Interviewer: What surface of the target does the binder cover?

Designer: The target is a YafO family toxin from Pasteurellaceae, the toxin half of a bacterial toxin-antitoxin pair. The binder lies across a greasy patch on the toxin's helices and runs alongside an exposed strand edge next to it. Everything said here about binding comes from computed models; none of it is a laboratory result.

Interviewer: Here are the two sequences, beginning with the toxin.
Target sequence: MRITLNADLVHFPHINKIAQGLAIFEMSGQQVYPEFLGHYGDLNNSSAARDSQLRKLHIALSKTDFELRTWQNCRGFNRTCDNFLIYVKHYMYDDYFQILDIVTPDAHKNIDKFIAVLVEKAEAFYQLNREQLDKLPFYSCKLKLLDEHLHLDKK
Starting binder: SDEEALKALIEVAASPEFDEEKFMEAMRKLGLIPGNPEAARQFYALLREMMRAYGLDPSRVTPEEQ

The two are predicted to dock like this:
């Protein structure tokens, strides 16, 4: 499973941990949550967002976010805050995802301003063929890296 | 470190008996939370399937070296 990044996110703080956590969430069939991920939902506030199959996770980014009552007192899928991780799964090639944006702060208020740009980013990702996807830098769940570590004796 | 926590998770997953307390502690160290009561066992089973698919013997997990 490969989590790629939109170019705008390469320098986002902790993006490596965020991408690795997303890989675990999706690999587990959305059953195992990194502590910084919460409620999953679709962006269905427009037909364009629905048609591009944009995915949304609530994401805690700051100490204040983690201290929210809606975060501390809730389990996985019930945790809510006002930051969104926006991403897509490639519709043609399994195991390829891209994080398109992290909408923060005030994500509920501001998300509509970004829908058109998010759709453009999703559609650009969907235009990539498998050879192009395989050339993208990516993050994984680290479980694959640990498996490779256990097989280092393949000398 | 993340690598040490991953090693601990794999070591618990290598056990043929699901030690829920040890597995949950390893998950907690990685900052991982099961979304429902069955998710921990399902993830344990997934890890064991992945270990077999990569040719890992779950019973051969090497103790952490010091």
């Amino acid at each position: 499973m490969r989590i790629t990044l939109n170019a705008d996110l390469v320098h986002f703080p902790h993006i490596n941990k965020i991408a690795q956590g997303l890989a675990i969430f999706e690999m587990s069939g959305q059953q195992v949550y990194p502590e910084f991920l919460g409620h999953y939902g679709d962006l269905n506030n427009s037909s364009a967002a629905r048609d591009s199959q944009l995915r949304k996770l609530h994401i805690a980014l700051s100490k204040t976010d983690f201290e929210l009552r809606t975060w501390q007192n809730c389990r996985g899928f019930n945790r809510t805050c006002d930051n969104f991780l926006i991403y897509v799964k490639h519709y043609m090639y399994d195991d390829y995802f891209q994080i398109l944006d992290i909408v923060t702060p005030d994500a509920h208020k501001n998300i509509d301003k970004f829908i058109a740009v998010l759709v453009e980013k999703a559609e650009a990702f969907y235009q990539l063929n498998r050879e192009q996807l395989d050339k993208l830098p990516f993050y994984s769940c680290k479980l694959k890296l640990l498996d490779e570590h256990l097989h280092l004796d393949k000398k | 470190s993340d690598e040490e926590a991953l090693k601990a998770l794999i070591e618990v997953a290598a056990s043929p008996e699901f030690d829920e307390e040890k597995f949950m502690e390893a998950m907690r160290k990685l900052g991982l939370i099961p979304g429902n009561p069955e998710a921990a066992r399902q993830f344990y089973a997934l890890l064991r399937e992945m270990m077999r698919a990569y040719g890992l013997d779950p019973s051969r997990v090497t103790p952490e070296e010091q």

Interviewer: Which residues meet in that starting model?

Designer: The binder's first helix sets Leu6 and Ile10 against the target's Leu143 and Leu146. Its short strand, around Leu32 and Ile33, pairs with the target near Tyr33 and Glu35, with Leu32 reaching the target's Ile24, Val32 and Pro34. On its third helix, Phe43, Leu46 and Met50 cover the target's Met27, while Tyr54 sits on Asp147.

Interviewer: Take the first design, P34K/L46Q. Does it do anything to binding at all?

Designer: Yes, it is predicted to weaken it severely, so the parent stays. Pro34 makes only slight contact with the target's Gln31, but Leu46 rests on Met27. The model finds no reliable placement for the double mutant, so there are no new contacts to read. Polar Gln46 probably suits greasy Met27 poorly, though the two mutations can't be separated.

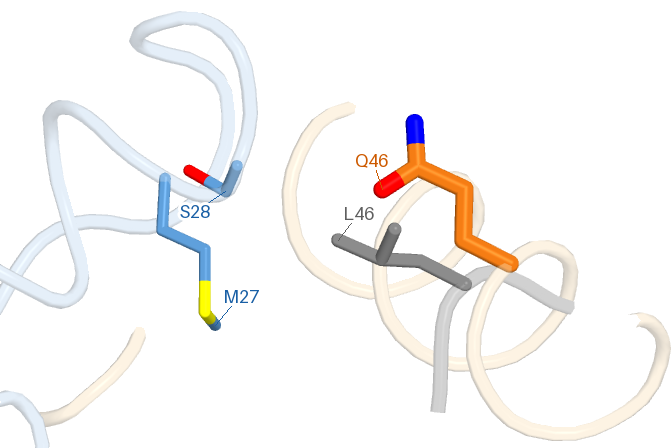
L46Q beside the target's Met27 and Ser28, laid onto the parent's pose, with the old side chain gray, the new one orange and the target's residues blue. In every panel, a dashed line is a polar contact in that particular model; only those that persist from model to model count as bonds in the text.

Interviewer: Does the G55E variant hold on to the target more tightly?

Designer: Seemingly not; its predicted grip stays similar, and the parent is kept. Gly55 is on the third helix without a steady partner on the target, and Glu55 finds none either. The binder shifts a little, but nothing at this position gives the charge much to gain or lose.

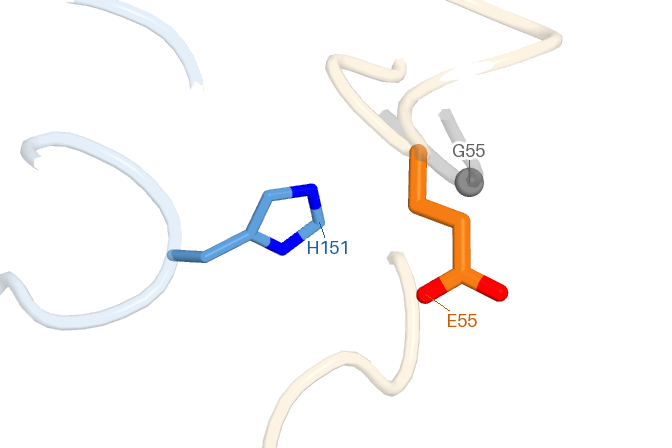
G55E, with the target's His151.

Interviewer: Does N36Y/A39K compromise recognition of the target?

Designer: Yes, the models expect recognition to be badly compromised, and the parent is unchanged. Both positions face the target's Gln31: Asn36 hydrogen-bonds to it and small Ala39 sits against it. Tyr36 and Lys39 are both much larger, so crowding is a plausible cause. No dependable pose emerges to confirm that, or to say which mutation matters more.

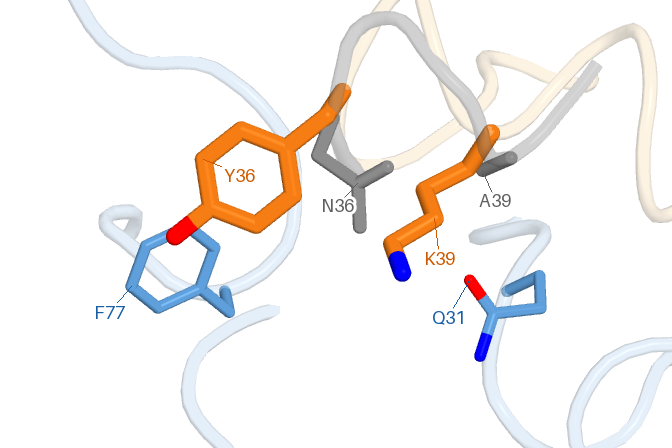
N36Y and A39K, near the target's Gln31 and Phe77.

Interviewer: True or false: compared with the running best, G35I changes binding to the target very little.

Designer: False; predicted binding improves by a wide margin, and this design becomes the parent. Gly35 has only its backbone to offer, hydrogen-bonded to the backbone of the target's Gln31. Ile35 keeps that bond and adds a side chain that covers Gln31 and Tyr33. The added greasy contact likely outweighs the hydrogen bond that Asn36 loses to Gln31.

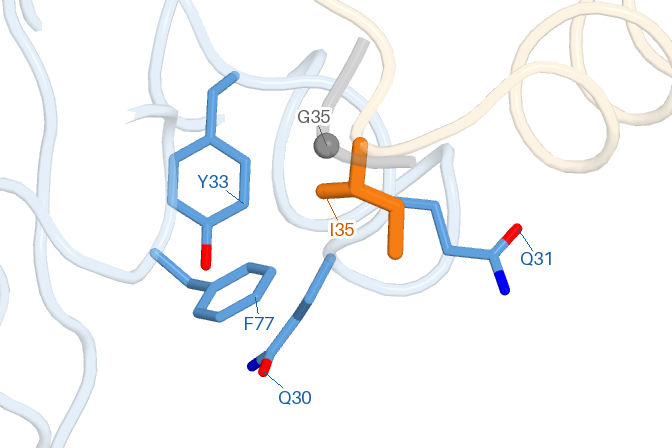
G35I, with the target's Gln30, Gln31, Tyr33 and Phe77.

Interviewer: Would L6K/L47G likely compromise the hold of the binder on the target?

Designer: Yes, the computed hold is likely to suffer greatly, so the Ile35 parent stays. In that parent, Leu6 lightly touches the target's Leu143 and Lys144, and Leu47 lightly touches Leu143 and Leu146. Lys6 and Gly47 have no steady contact. One brings positive charge close to a target lysine and the other removes a greasy side chain; either could hurt, and the pair doesn't say which does.

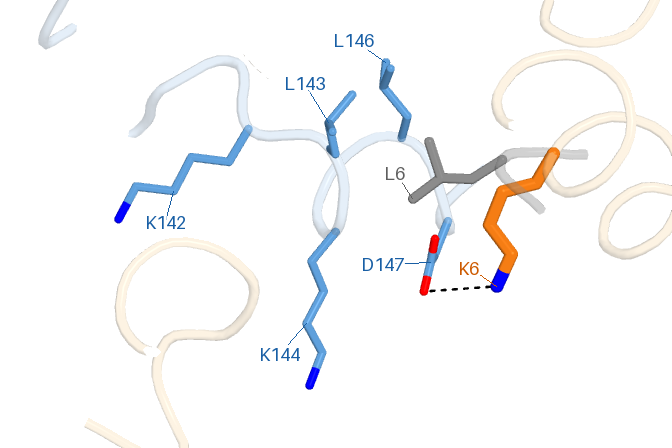
L6K, near the target's Lys142, Leu143, Lys144, Leu146 and Asp147.

Interviewer: Does L6W/L46Y do anything to binding at all?

Designer: Not really; it is predicted to be neutral, and the parent carries on. Trp6 gains contact with the target's Ile24 and Leu143, where Leu6 has only a light touch. Tyr46 still covers Met27, as Leu46 does. Large aromatic side chains seem tolerated on this greasy surface, but the extra contact brings no predicted gain.

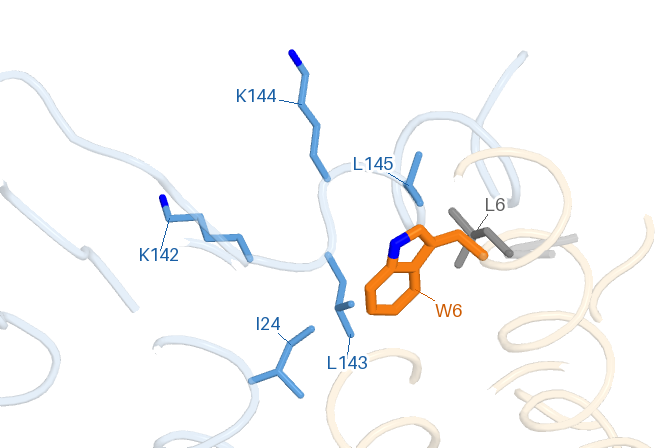
L6W, with the target's Ile24, Lys142, Leu143, Lys144 and Leu145.

Interviewer: Does the L30F/E64D variant hold on to the target more tightly?

Designer: Seemingly yes, according to the predictions, and it becomes the new parent. Yet neither position has a steady contact with the target, before or after. What changes is elsewhere: the binder shifts, its Asp2 forms a salt bridge with the target's Lys17, and Leu32 loses its contact with Pro34. The salt bridge may help, but the contacts don't show how these two mutations bring it about, or whether both are needed.

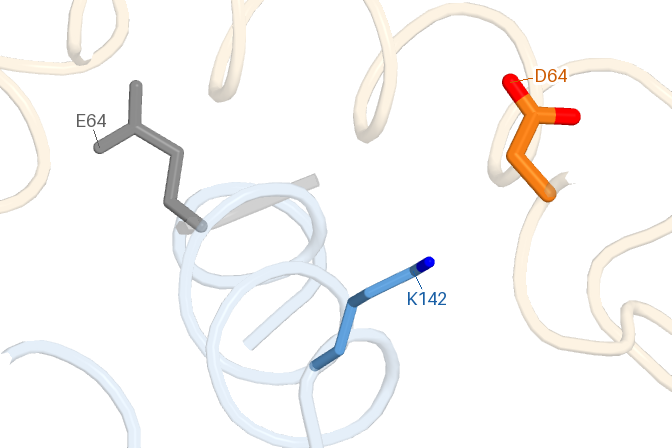
E64D near the target's Lys142, with the old binder laid onto the new pose.

Interviewer: Does L32K compromise recognition of the target?

Designer: Yes, recognition is predicted to be severely compromised, and the parent stays. Leu32 is on the binder's strand, pressed against the target's Ile24 and Val32. Lysine probably fails because it brings a charge to a greasy site. The model can't place this variant with confidence.

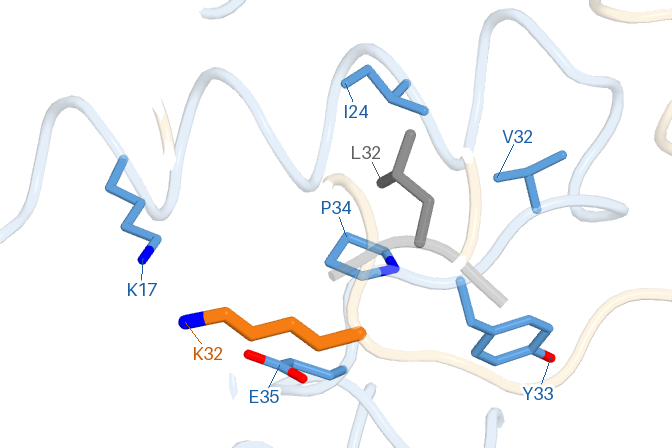
L32K, laid onto the parent's pose, with the target's Lys17, Ile24, Val32, Tyr33, Pro34 and Glu35.

Interviewer: True or false: compared with the running best, I33E/V61I changes binding to the target very little.

Designer: True, as far as the models can tell, and the parent is kept. Ile33 shares backbone hydrogen bonds with the target's Tyr33 and rests on Glu35. Glu33 keeps the backbone bonds, gives up the Glu35 contact, and gains a salt bridge with Arg79 and a hydrogen bond to the backbone of Gly76. Ile61 also reaches Leu150, while Ile35 loses Phe77. The gains and losses may roughly cancel.

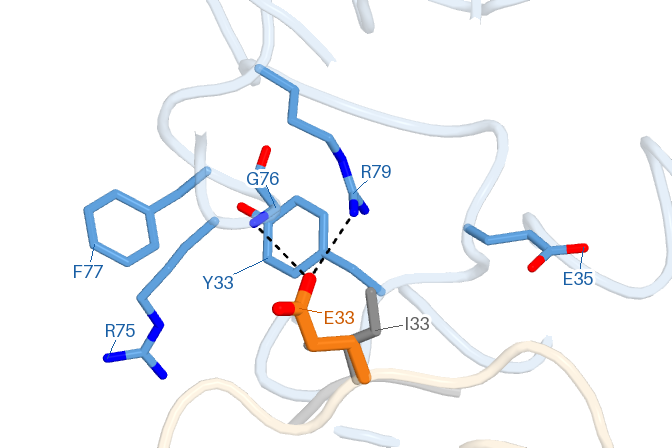
I33E, with the target's Tyr33, Glu35, Arg75, Gly76, Phe77 and Arg79.

Interviewer: Would L32A likely compromise the hold of the binder on the target?

Designer: Yes, the predicted hold is much poorer, and the parent remains. Ala32 stays in the same pocket but only grazes the target's Ile24, Val32, Tyr33 and Pro34. The binder shifts and Phe30 picks up Ile24, which doesn't appear to make up for it. Alanine is greasy enough but probably too small.

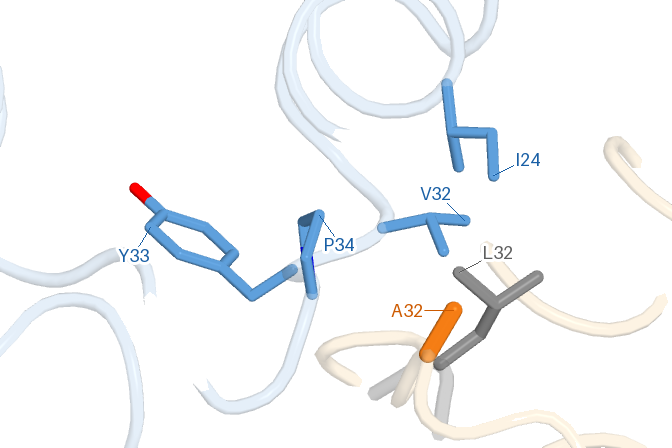
L32A, with the target's Ile24, Val32, Tyr33 and Pro34.

Interviewer: Does D64W do anything to binding at all?

Designer: Yes, it is predicted to weaken it drastically, so the parent stays. Asp64 is in the tail loop and has no steady contact with the target. Trp64 leaves the model without a trustworthy pose, and the contacts don't explain why.

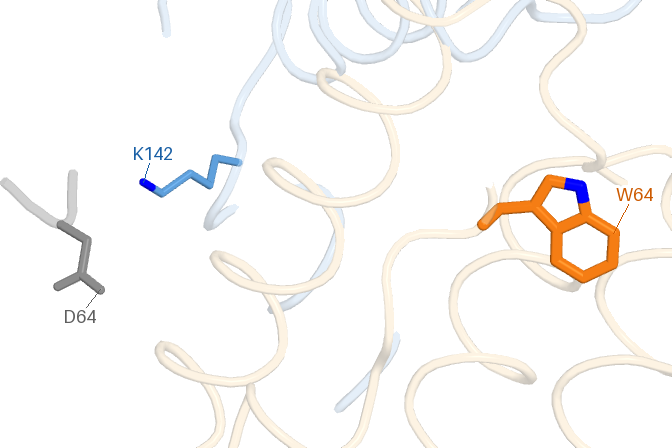
D64W, laid onto the parent's pose, near the target's Lys142.

Interviewer: Does the M51E variant hold on to the target more tightly?

Designer: Seemingly not; its grip is expected to loosen, and the parent is retained. Position 51, on the third helix, has no steady contact as either methionine or glutamate. As the binder shifts, Phe30 gains the target's Leu146 and Leu150, but Asp2 loses its salt bridge with Lys17. That loss may contribute.

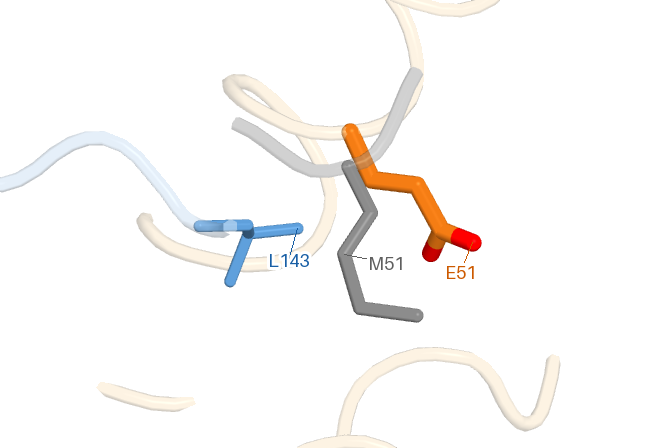
M51E, near the target's Leu143.

Interviewer: Does L32I/F43A compromise recognition of the target?

Designer: Yes, the predictions show recognition heavily compromised, and the parent stands. Leu32 and Phe43 both cover the target's Ile24 and Val32. Ala43 removes most of a large aromatic side chain, a likely cost, while Ile32 is as greasy as leucine but shaped differently. With no confident pose and both changed together, the blame can't be divided.

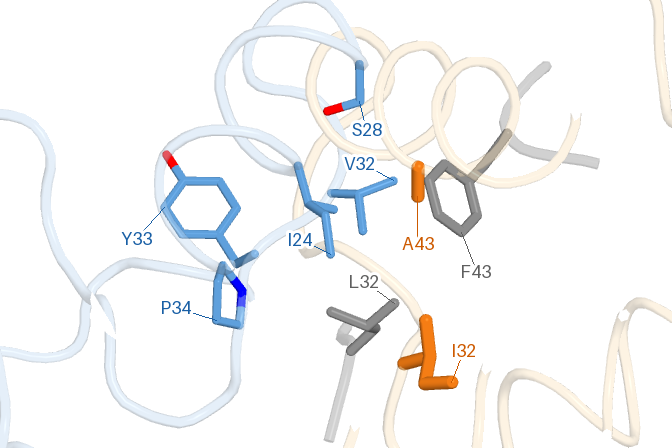
L32I and F43A, laid onto the parent's pose, with the target's Ile24, Ser28, Val32, Tyr33 and Pro34.

Interviewer: True or false: compared with the running best, I33S/I35G changes binding to the target very little.

Designer: False; predicted binding deteriorates sharply, and the parent is unchanged. Ser33 and Gly35 keep their backbone hydrogen bonds to the target's Tyr33 and Gln31. What disappears is side-chain contact: Ile33 on Glu35, and Ile35 on Gln31, Tyr33 and Phe77. Backbone pairing alone is apparently not enough, even with Asn36 bonded to Gln31 again.

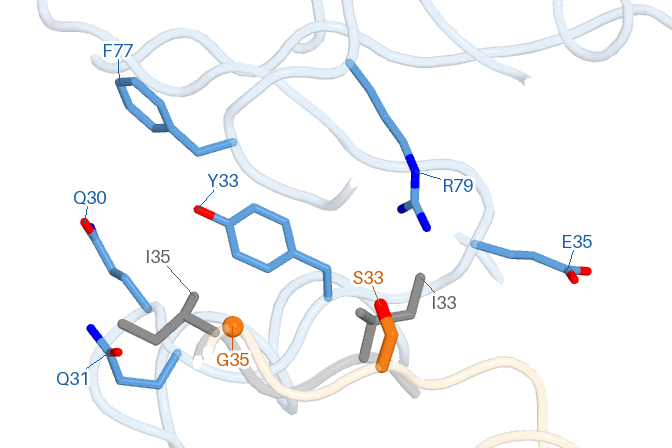
I33S and I35G, with the target's Gln30, Gln31, Tyr33, Glu35, Phe77 and Arg79.

Interviewer: Would L32M/P63Q likely compromise the hold of the binder on the target?

Designer: Yes, some loss of hold is predicted, and the parent stays. Met32 still covers the target's Ile24 but trades Val32 for Pro34, and Ile35 loses Phe77. Gln63 just grazes Arg2, where Pro63 has no steady contact. Methionine is greasy but more flexible than leucine, which may make it a poorer fit, though P63Q could share the blame.

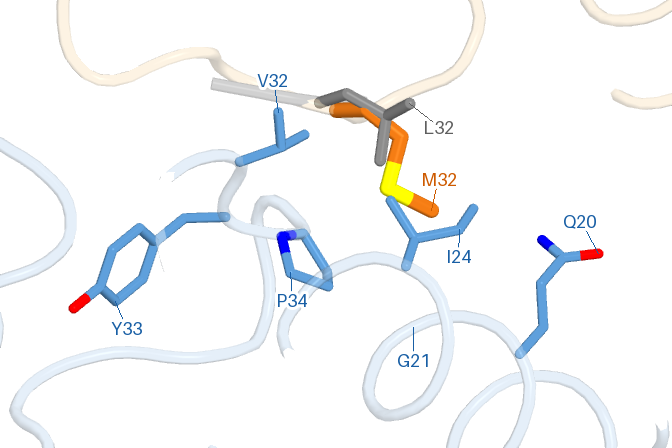
L32M, with the target's Gln20, Gly21, Ile24, Val32, Tyr33 and Pro34.

Interviewer: Does L6N/I33S do anything to binding at all?

Designer: Yes, it is predicted to weaken it, and the parent is kept. In this parent Leu6 rests on the target's His149; Asn6 instead hydrogen-bonds to the backbone of Lys144. Ser33 keeps the backbone bonds to Tyr33 but loses Glu35. New greasy contacts from Ile10, Phe30 and Leu32 don't seem to repay the two lost side chains, and the mutations can't be told apart.

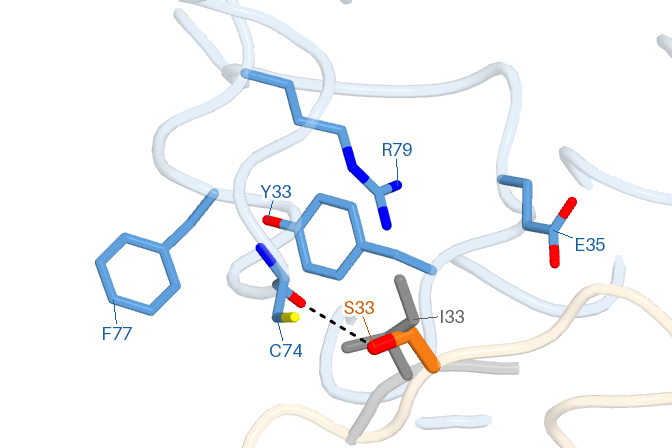
I33S, with the target's Tyr33, Glu35, Cys74, Phe77 and Arg79.

Interviewer: Does the Y54W variant hold on to the target more tightly?

Designer: Seemingly not; its predicted grip loosens dramatically, so the parent stays. Tyr54, on the third helix, rests on the target's Leu143 and Asp147. Tryptophan is also aromatic, but bulkier, and may not fit. The model offers no confident pose to check.

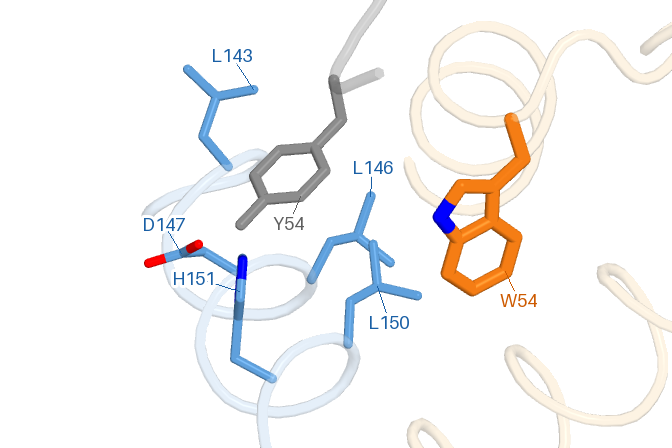
Y54W, laid onto the parent's pose, with the target's Leu143, Leu146, Asp147, Leu150 and His151.

Interviewer: Which design is the overall best?

Designer: The one carrying G35I, L30F and E64D, predicted to be far better than the starting binder.
Final binder: SDEEALKALIEVAASPEFDEEKFMEAMRKFGLIPINPEAARQFYALLREMMRAYGLDPSRVTPDEQ

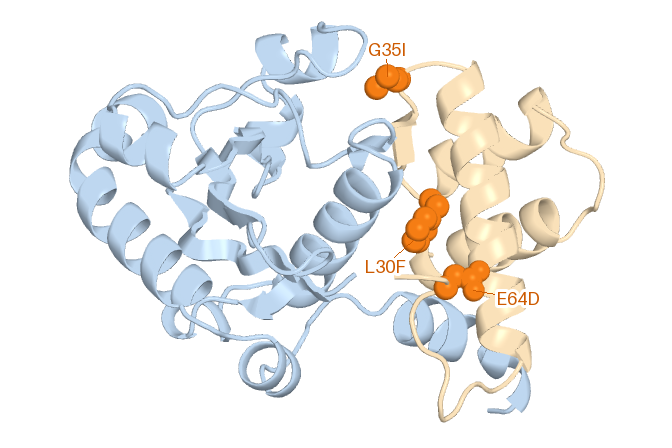
The whole final complex, with the target pale blue, the binder pale orange and the side chains that differ from the start as orange spheres.

Interviewer: So what does this target want from a binder?

Designer: The predictions favor a greasy strand beside the target's own edge. Leucine at 32 is the clearest need: lysine and alanine each fail badly alone, and methionine and isoleucine do no better in pairs. Position 35 wants a greasy side chain such as isoleucine rather than glycine. Position 33 pairs through its backbone and seems to accept isoleucine or glutamate, while serine appears only in losing pairs.

On the helices, Tyr54 is best left alone. Positions 6 and 46 seem to accept large aromatics, whereas polar or charged replacements there appear only in losing pairs. Keeping Phe43, Leu47 and the small Ala39 looks prudent, though each is tested only alongside another mutation. An acid at position 2, within reach of the target's Lys17, may help.

Finally, a residue that doesn't touch the target isn't automatically free to change. G55E is harmless in the models, but M51E costs binding and D64W costs a great deal.